Mutating a minibinder against a bacterial DUF695 domain-containing protein

Target, the DUF695 domain-containing protein: MQKRYEIFADYHQFYLWDHGAMPDAALDYSEDDLRRRVKTAPFLVVIQPERNMSVPVELDILDGPPDEALDLWDHVVEASLDLPSGRLEIHECTGGSIDILSVAPATYRVRACFGGLGTLTDDRLDGEDHYRLVLWPAPAAPLAVIKQFAGAR

Starting binder: MKTVKVKDPEVVDNPFIQSLEDAGLIEDIEIIYDEDDNIKSVKVTLSSGIELYFPVEEKDGEYYLNGLKIK

Backbone model:
Amino acid sequence: MQKRYEIFADYHQFYLWDHGAMPDAALDYSEDDLRRRVKTAPFLVVIQPERNMSVPVELDILDGPPDEALDLWDHVVEASLDLPSGRLEIHECTGGSIDILSVAPATYRVRACFGGLGTLTDDRLDGEDHYRLVLWPAPAAPLAVIKQFAGAR
Amino acid sequence: MKTVKVKDPEVVDNPFIQSLEDAGLIEDIEIIYDEDDNIKSVKVTLSSGIELYFPVEEKDGEYYLNGLKIK
């Protein structure tokens, strides 16, 4: 399954969560959370785009891990997301629900890919930053930064 | 473009910004103006040097940071 969205990243964030769990996204952030650009809580993955603007997001749901070359991306993080309701919700920070997708109830690995991070204007309101989220069923694993962007945040 | 340092807590009246402030992470908050002296954005600088930019929308003579009124 493949989906494309334009997401307004209010407060540099949007959410993936289990719709049935209705998790609370008002989290306490550390500087390490901001550097990782991904934060997790029970039934919730927070994606933290570079721009607090509308950004292009591709969502892919696969049967297994992606083959995509990491060379195309500036920053790559893997997290885990439990979806016991089988309803994956994509949700803006303040703007509400974007979509609710029916998926097999399972634990998912989530690979969040951040591209074009070096293309922003000085005021960081404009740029060609773009994002891909890949989900596949897999046992939960600790959050891991696979590729760290070396530029300023 | 010009910036003005702000100590006004109204700009931080948001759960995400409040979380950073409560953790003592915010070093600076600056209002950025366009060439016509309208508020364009807010820049939050953390003690680590991380910079977060937030666009400001003008609506009916009032200014909003992501839907929260700031002036």

All structures and binding outcomes here are computer predictions, not measurements.

1. What does Leu68→Val do to the binder's affinity for the target? Result: Nothing meaningful; predicted affinity holds steady. Either side chain in this binder loop only grazes target Tyr11, so shortening it probably gives up little. The starting design remains the running best.

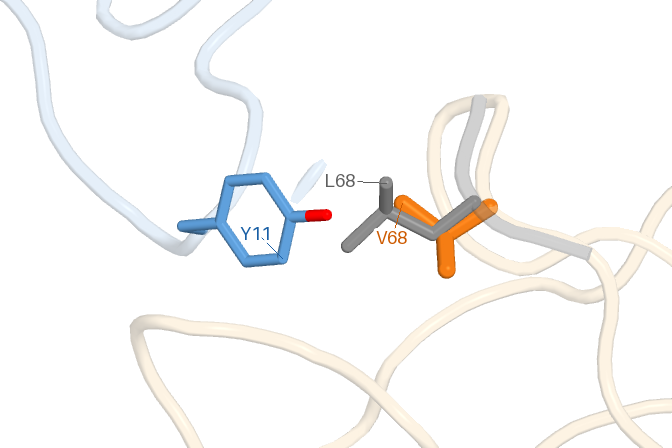
Binder Leu68→Val near target Tyr11, with the old side chain gray, the new one orange and target residues blue. Here and below, any dashes link polar atoms that lie close in one sampled model; some don't hold up in repeat predictions, and the text doesn't count them.

2. Would the binder bind better or worse after Phe16→Met and Tyr64→Phe? Result: Better, by prediction. In the binder's first helix, Phe16 lay against target Tyr11, Tyr29 and Leu34; Met16 meets Gln13 and Tyr29. Three binder loop contacts appear: Val12 packs against target Tyr11, the Asp13 backbone hydrogen-bonds to it, and Asn14 hydrogen-bonds to target Gln13. Position 64 has no lasting contact either way. This mutant cannot apportion the credit, and both mutations enter the running best.

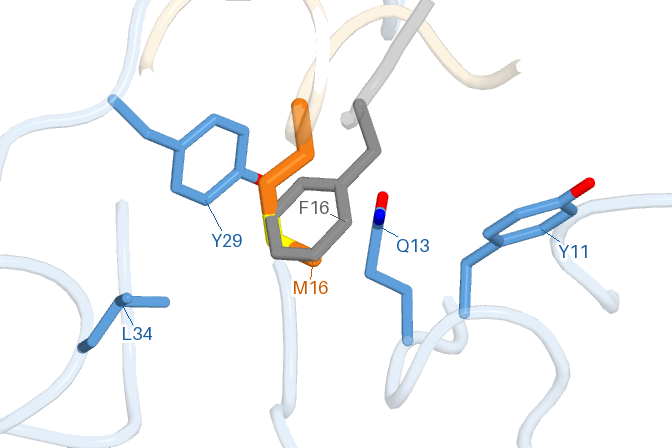
Binder Phe16→Met with target Tyr11, Gln13, Tyr29 and Leu34.

3. Does Leu46→Ala disrupt the binder's association with the target? Result: Yes, predicted association is severely disrupted. Leu46, in the binder's third strand, rests against target Glu31, which alanine scarcely reaches. The three loop contacts also disappear. Leucine's bulk probably supports this part of the interface.

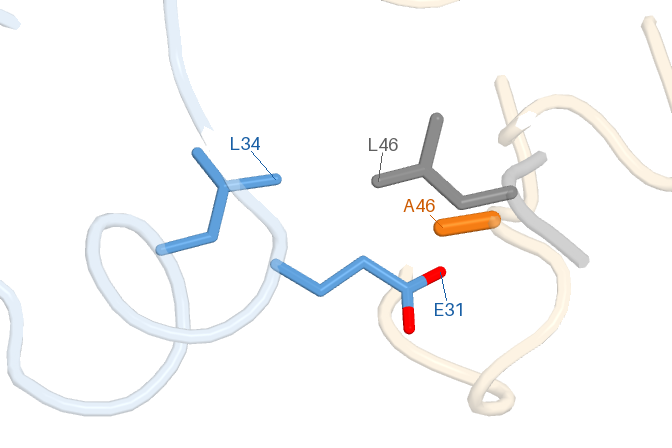
Binder Leu46→Ala with target Glu31 and Leu34.

4. If the running best acquires Met16→Phe, which way would binding move? Result: Downward, the model suggests. The ring trades target Gln13 for Tyr11, keeping Tyr29, and the three loop contacts are lost. Because binder Phe64 stays, this reversal isolates Met16 as beneficial. A flexible side chain may leave the loop room to settle against the target.

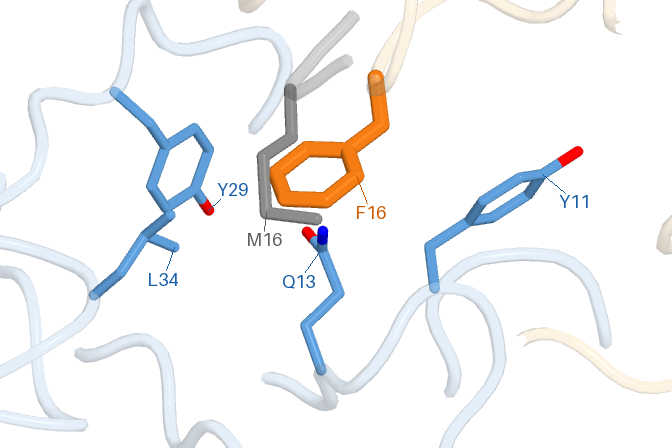
Binder Met16→Phe with target Tyr11, Gln13, Tyr29 and Leu34.

5. Does the Leu52→Arg mutant gain or lose affinity for the target? Result: It loses a great deal of predicted affinity. Leu52, in the binder's fourth strand, packs against target His12. Arginine keeps that contact and hydrogen-bonds to the backbone of target Leu34, but brings positive charge near target Arg37. Repulsion and the loss of the three loop contacts plausibly outweigh the new bond.

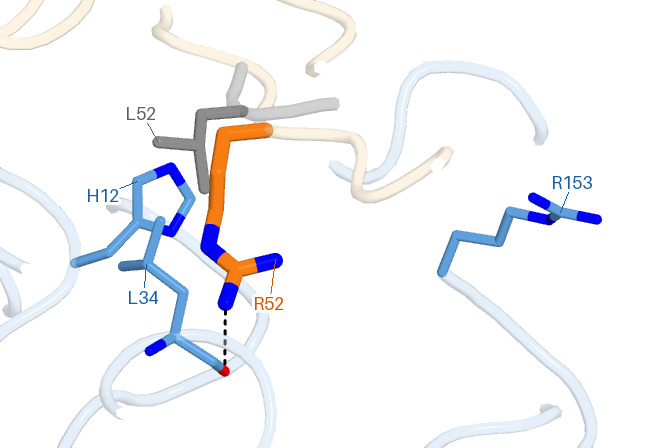
Binder Leu52→Arg with target His12, Leu34 and Arg153.

6. Is Leu65→Glu deleterious to binding? Result: Yes, it is predicted to be deleterious. The binder's loop leucine lies against target Tyr11, whereas glutamate only brushes it, and the three loop contacts go again. A charged group is probably a poor substitute for a hydrophobic one beside this ring.

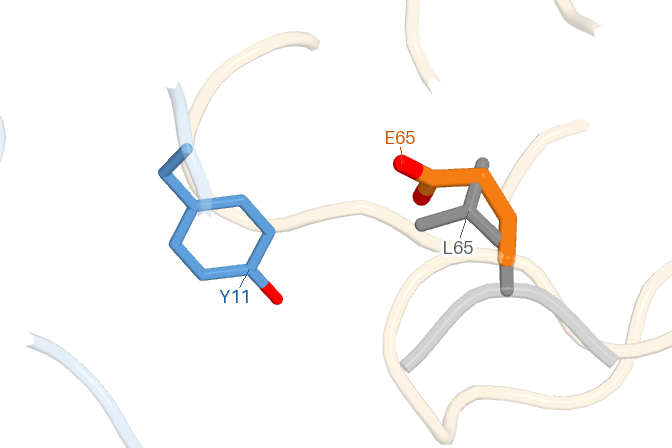
Binder Leu65→Glu beside target Tyr11.

7. What do Met16→Phe and Ile50→Lys together do to affinity? Result: They lower predicted affinity sharply. Phe16 again leaves target Gln13, and the three loop contacts vanish. Ile50, in the binder's fourth strand, packed against target Glu31, Leu34, Arg35 and Arg153. Lysine gives that up for a salt bridge to target Glu50, close to the like-charged Arg37. Phe16 alone cost less, so lysine probably adds to the damage.

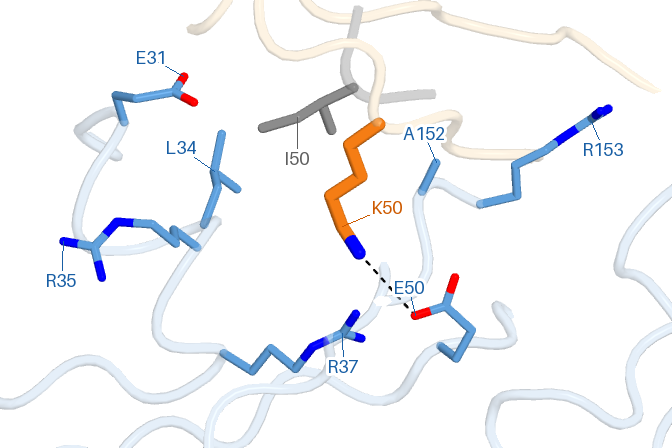
Binder Ile50→Lys with target Glu31, Leu34, Arg35, Arg37, Glu50, Ala152 and Arg153.

8. Would binding be better or worse after Leu20→Met and Ser41→Asp? Result: Much worse, according to the model. Binder Leu20, in the first helix, packed against target Tyr29 and Ser30, while binder Ser41, in the third strand, grazed target Leu125. The mutant has no reliably predicted placement on the target, so contacts cannot show which mutation is responsible.

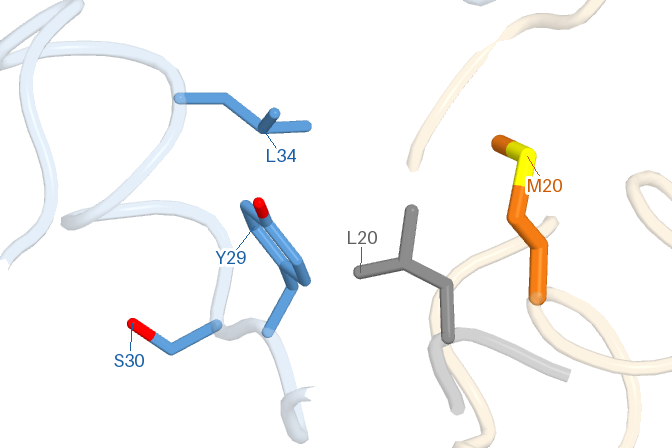
Binder Leu20→Met with target Tyr29, Ser30 and Leu34, the mutant overlaid on the earlier design's pose.

9. Does Pro15→Met disrupt association with the target? Result: Yes, modelled association weakens. Proline, in the binder's first helix, sits against target Ala26; methionine reaches target Tyr11 and Leu27 instead. Some packing is gained elsewhere, but the three loop contacts are lost. Proline's rigidity may help hold the preceding loop in position.

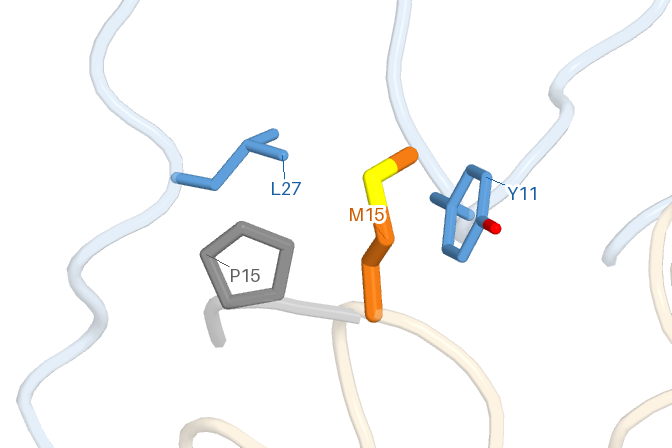
Binder Pro15→Met with target Tyr11 and Leu27, the old binder overlaid on the new pose.

10. Suppose the running best acquires Asn14→Glu: where does binding go? Result: Steeply downward, the model predicts. Both loop residues pack against target Tyr11, but only asparagine hydrogen-bonds to target Gln13. Binder residues 12, 13 and 15 also lose contacts. The short, neutral amide can both donate and accept hydrogen bonds, and may anchor this stretch as glutamate cannot.

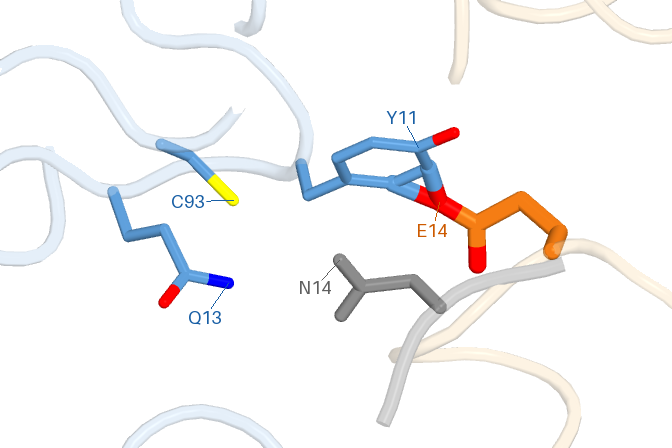
Binder Asn14→Glu with target Tyr11, Gln13 and Cys93.

11. Does the Tyr53→Arg mutant gain or lose affinity? Result: It gains predicted affinity. This residue in the binder's fourth strand keeps its backbone hydrogen bond to target His12, while its packing shifts from target Asp123 and Arg124 to Asp123 and Leu125. Binder Asn66 also switches a hydrogen bond from target Tyr11 to Asn52. No new salt bridge appears, so a flexible chain may simply fit better than a ring. Arg53 joins the running best.

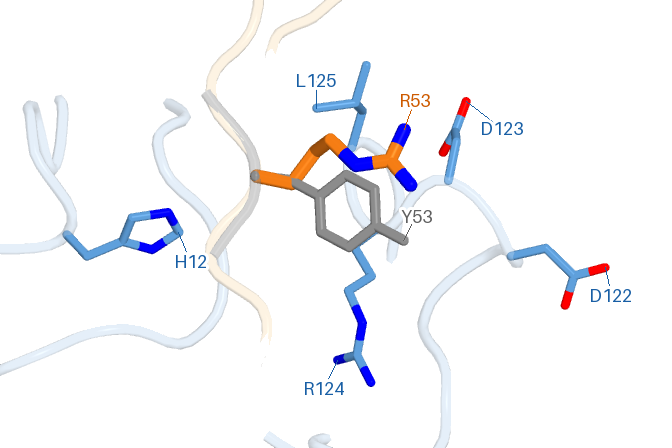
Binder Tyr53→Arg with target His12, Asp122, Asp123, Arg124 and Leu125.

12. Is Met16→Ile deleterious to binding? Result: Yes, strongly so in the prediction. Isoleucine keeps methionine's contact with target Tyr29 and adds Tyr11, as phenylalanine did. Meanwhile binder Asn14 loses its bond to target Gln13, binder Leu20 leaves target Tyr29, and binder Glu51 loses its salt bridge to target Arg124. Hydrophobicity alone seems insufficient; methionine's slim, unbranched shape probably matters.

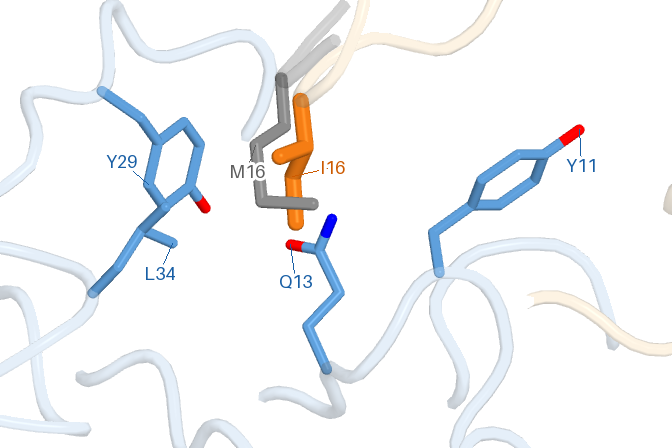
Binder Met16→Ile with target Tyr11, Gln13, Tyr29 and Leu34.

13. What does Arg53→Gln do to affinity? Result: Very little; computed affinity stays level. Glutamine preserves the backbone bond to target His12 and the packing against Asp123 and Leu125, adding a hydrogen bond to the Asp123 backbone. Positive charge therefore appears unnecessary here. The running best keeps Arg53.

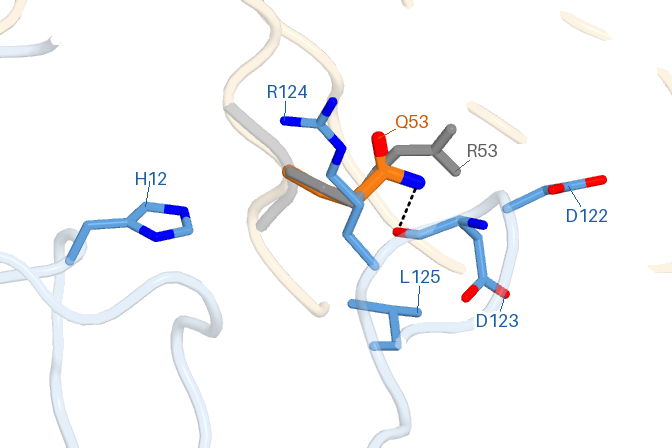
Binder Arg53→Gln with target His12, Asp122, Asp123, Arg124 and Leu125.

14. Would the binder do better or worse with Asp13→Glu and Ser41→Ala? Result: Worse, the prediction says. Binder Asp13 now only grazes target Tyr11, and Glu13 makes a backbone hydrogen bond to it. Position 41 barely meets target Leu125 either way. However, binder Val12 leaves target Tyr11, and binder Arg53 leaves target Leu125 and lies near the like-charged Arg124. These indirect shifts may explain the loss, which cannot be assigned to either mutation.

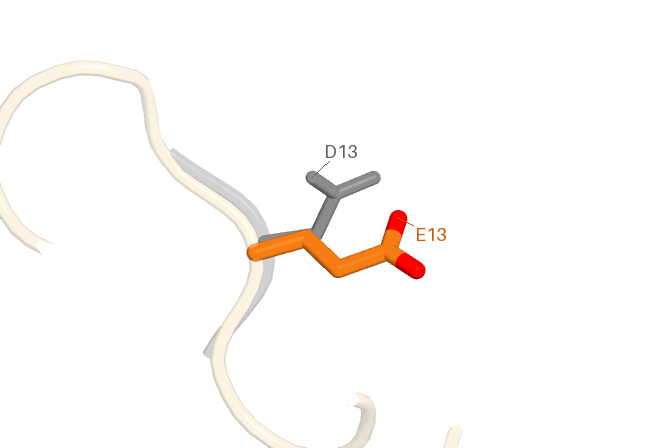
Binder Asp13→Glu, with no target residue near enough to draw.

15. Do Ser48→Val and Leu65→Gln disrupt association? Result: Yes, predicted association suffers badly. The binder's loop residue Ser48 hydrogen-bonds to target Glu31 through both backbone and side chain; valine, lacking a hydroxyl, merely packs there. Binder Gln65 loses leucine's contact with target Tyr11, and binder residues 12, 14 and 15 also lose contacts. Either mutation, or both, could be responsible.

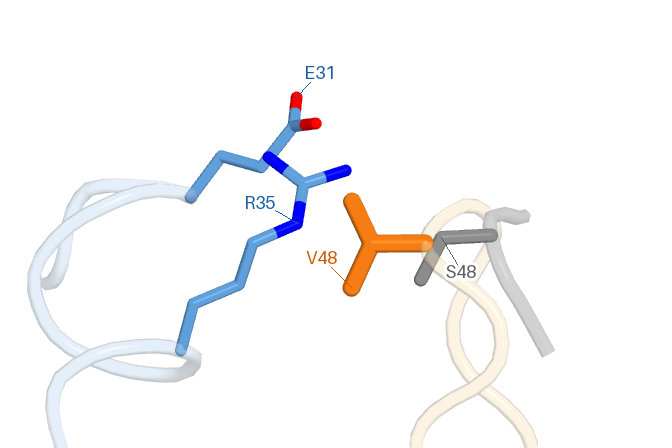
Binder Ser48→Val with target Glu31 and Arg35.

16. If the running best takes on Gly49→Ser and Leu65→Val, which way does binding move? Result: Probably nowhere; the prediction stays flat. Binder position 49, in the fourth strand, only skims target Arg153 either way. Binder Val65 has little contact with target Tyr11, like Glu65 earlier, yet is tolerated in this pair. Staying nonpolar may matter more there than close packing. Neither mutation is kept.

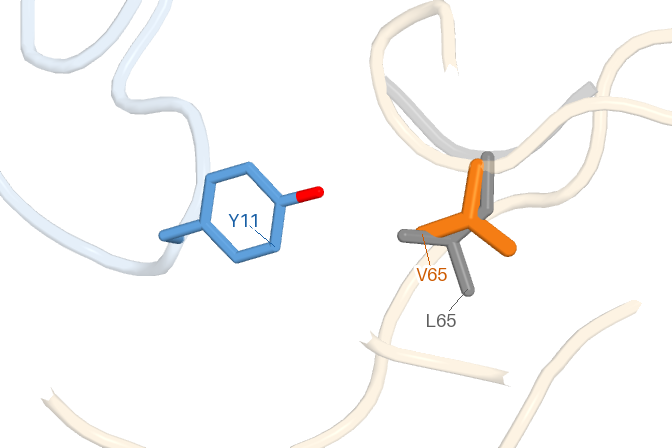
Binder Leu65→Val beside target Tyr11.

17. Does the Leu46→Asn mutant gain or lose affinity? Result: It is predicted to lose heavily. Leucine packed against target Glu31, and with asparagine the model cannot place the binder with confidence. Together with the alanine mutant, this suggests a need for hydrophobic bulk, perhaps partly to support the binder's own fold.

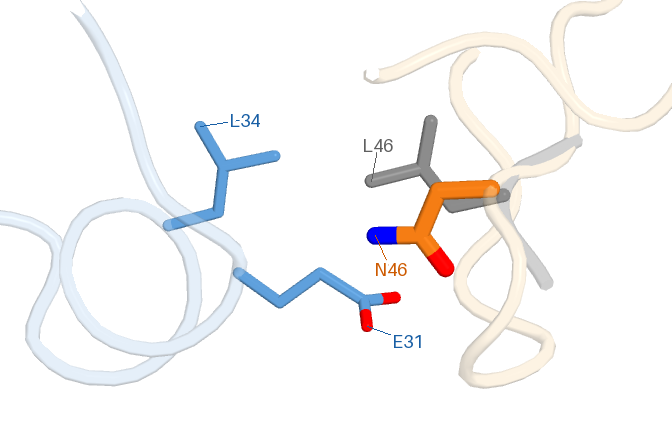
Binder Leu46→Asn with target Glu31 and Leu34, the mutant overlaid on the earlier design's pose.

18. Is Leu68→Lys deleterious to binding? Result: No; it is predicted to be advantageous. Leucine grazed target Tyr11, and lysine has no persistent target contact, although nearby binder Asn66 gains packing against target Phe8. The contacts do not clearly explain the improvement, which may be indirect. Lys68 joins the running best.

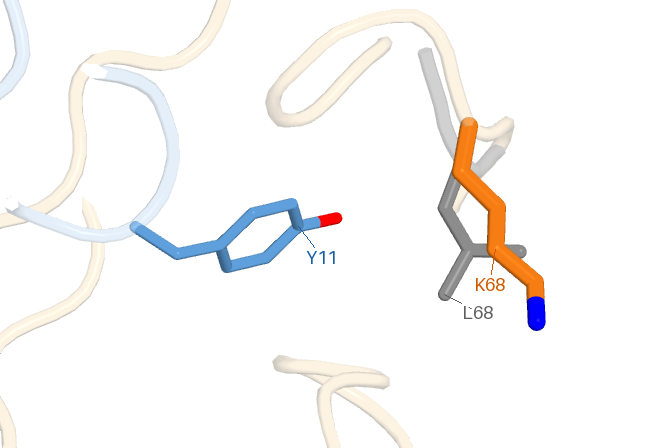
Binder Leu68→Lys near target Tyr11.

The best design overall carries Phe16→Met, Tyr53→Arg, Tyr64→Phe and Leu68→Lys. It has a confidently modelled interface and is predicted to bind far better than the starting design.

Final binder: MKTVKVKDPEVVDNPMIQSLEDAGLIEDIEIIYDEDDNIKSVKVTLSSGIELRFPVEEKDGEYFLNGKKIK

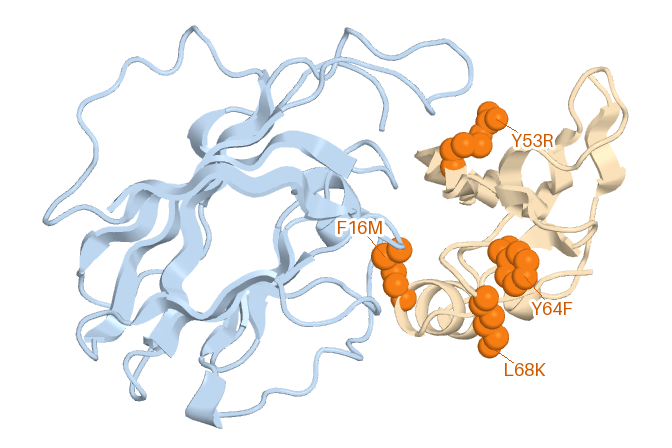
The final complex, with the target pale blue, the binder pale orange and side chains that differ from the start as orange spheres.

What does this target want from a binder? Around target Tyr11, His12 and Gln13, the predictions favor nonpolar packing from binder Val12, Leu52, Phe54 and position 65, with a neutral hydrogen-bonding amide at Asn14. In the binder's first helix, they favor rigid Pro15 against target Ala26 and flexible Met16 against target Tyr29. Around target Glu31 and Leu34, they favor hydrophobic bulk at binder Leu46 and probably Ile50 and Leu20, with Ser48 supplying hydrogen bonds; those last three were changed only in paired mutations.

At target Asp123, Arg124 and Leu125, the predictions favor a flexible polar side chain at binder position 53, either arginine or glutamine. Binder Lys40 and Glu51 form salt bridges to target Asp123 and Arg124 respectively, though neither was varied. Lysine is favored at binder position 68 without direct contact.

On the binder, the predictions argue against phenylalanine or isoleucine at 16, a small or polar residue at 46, glutamate at 14 or 65, and positive charge near target Arg37 from position 52 and probably 50. They also disfavor most changes that pull binder residues 12 to 14 off the target, even when new contacts form elsewhere.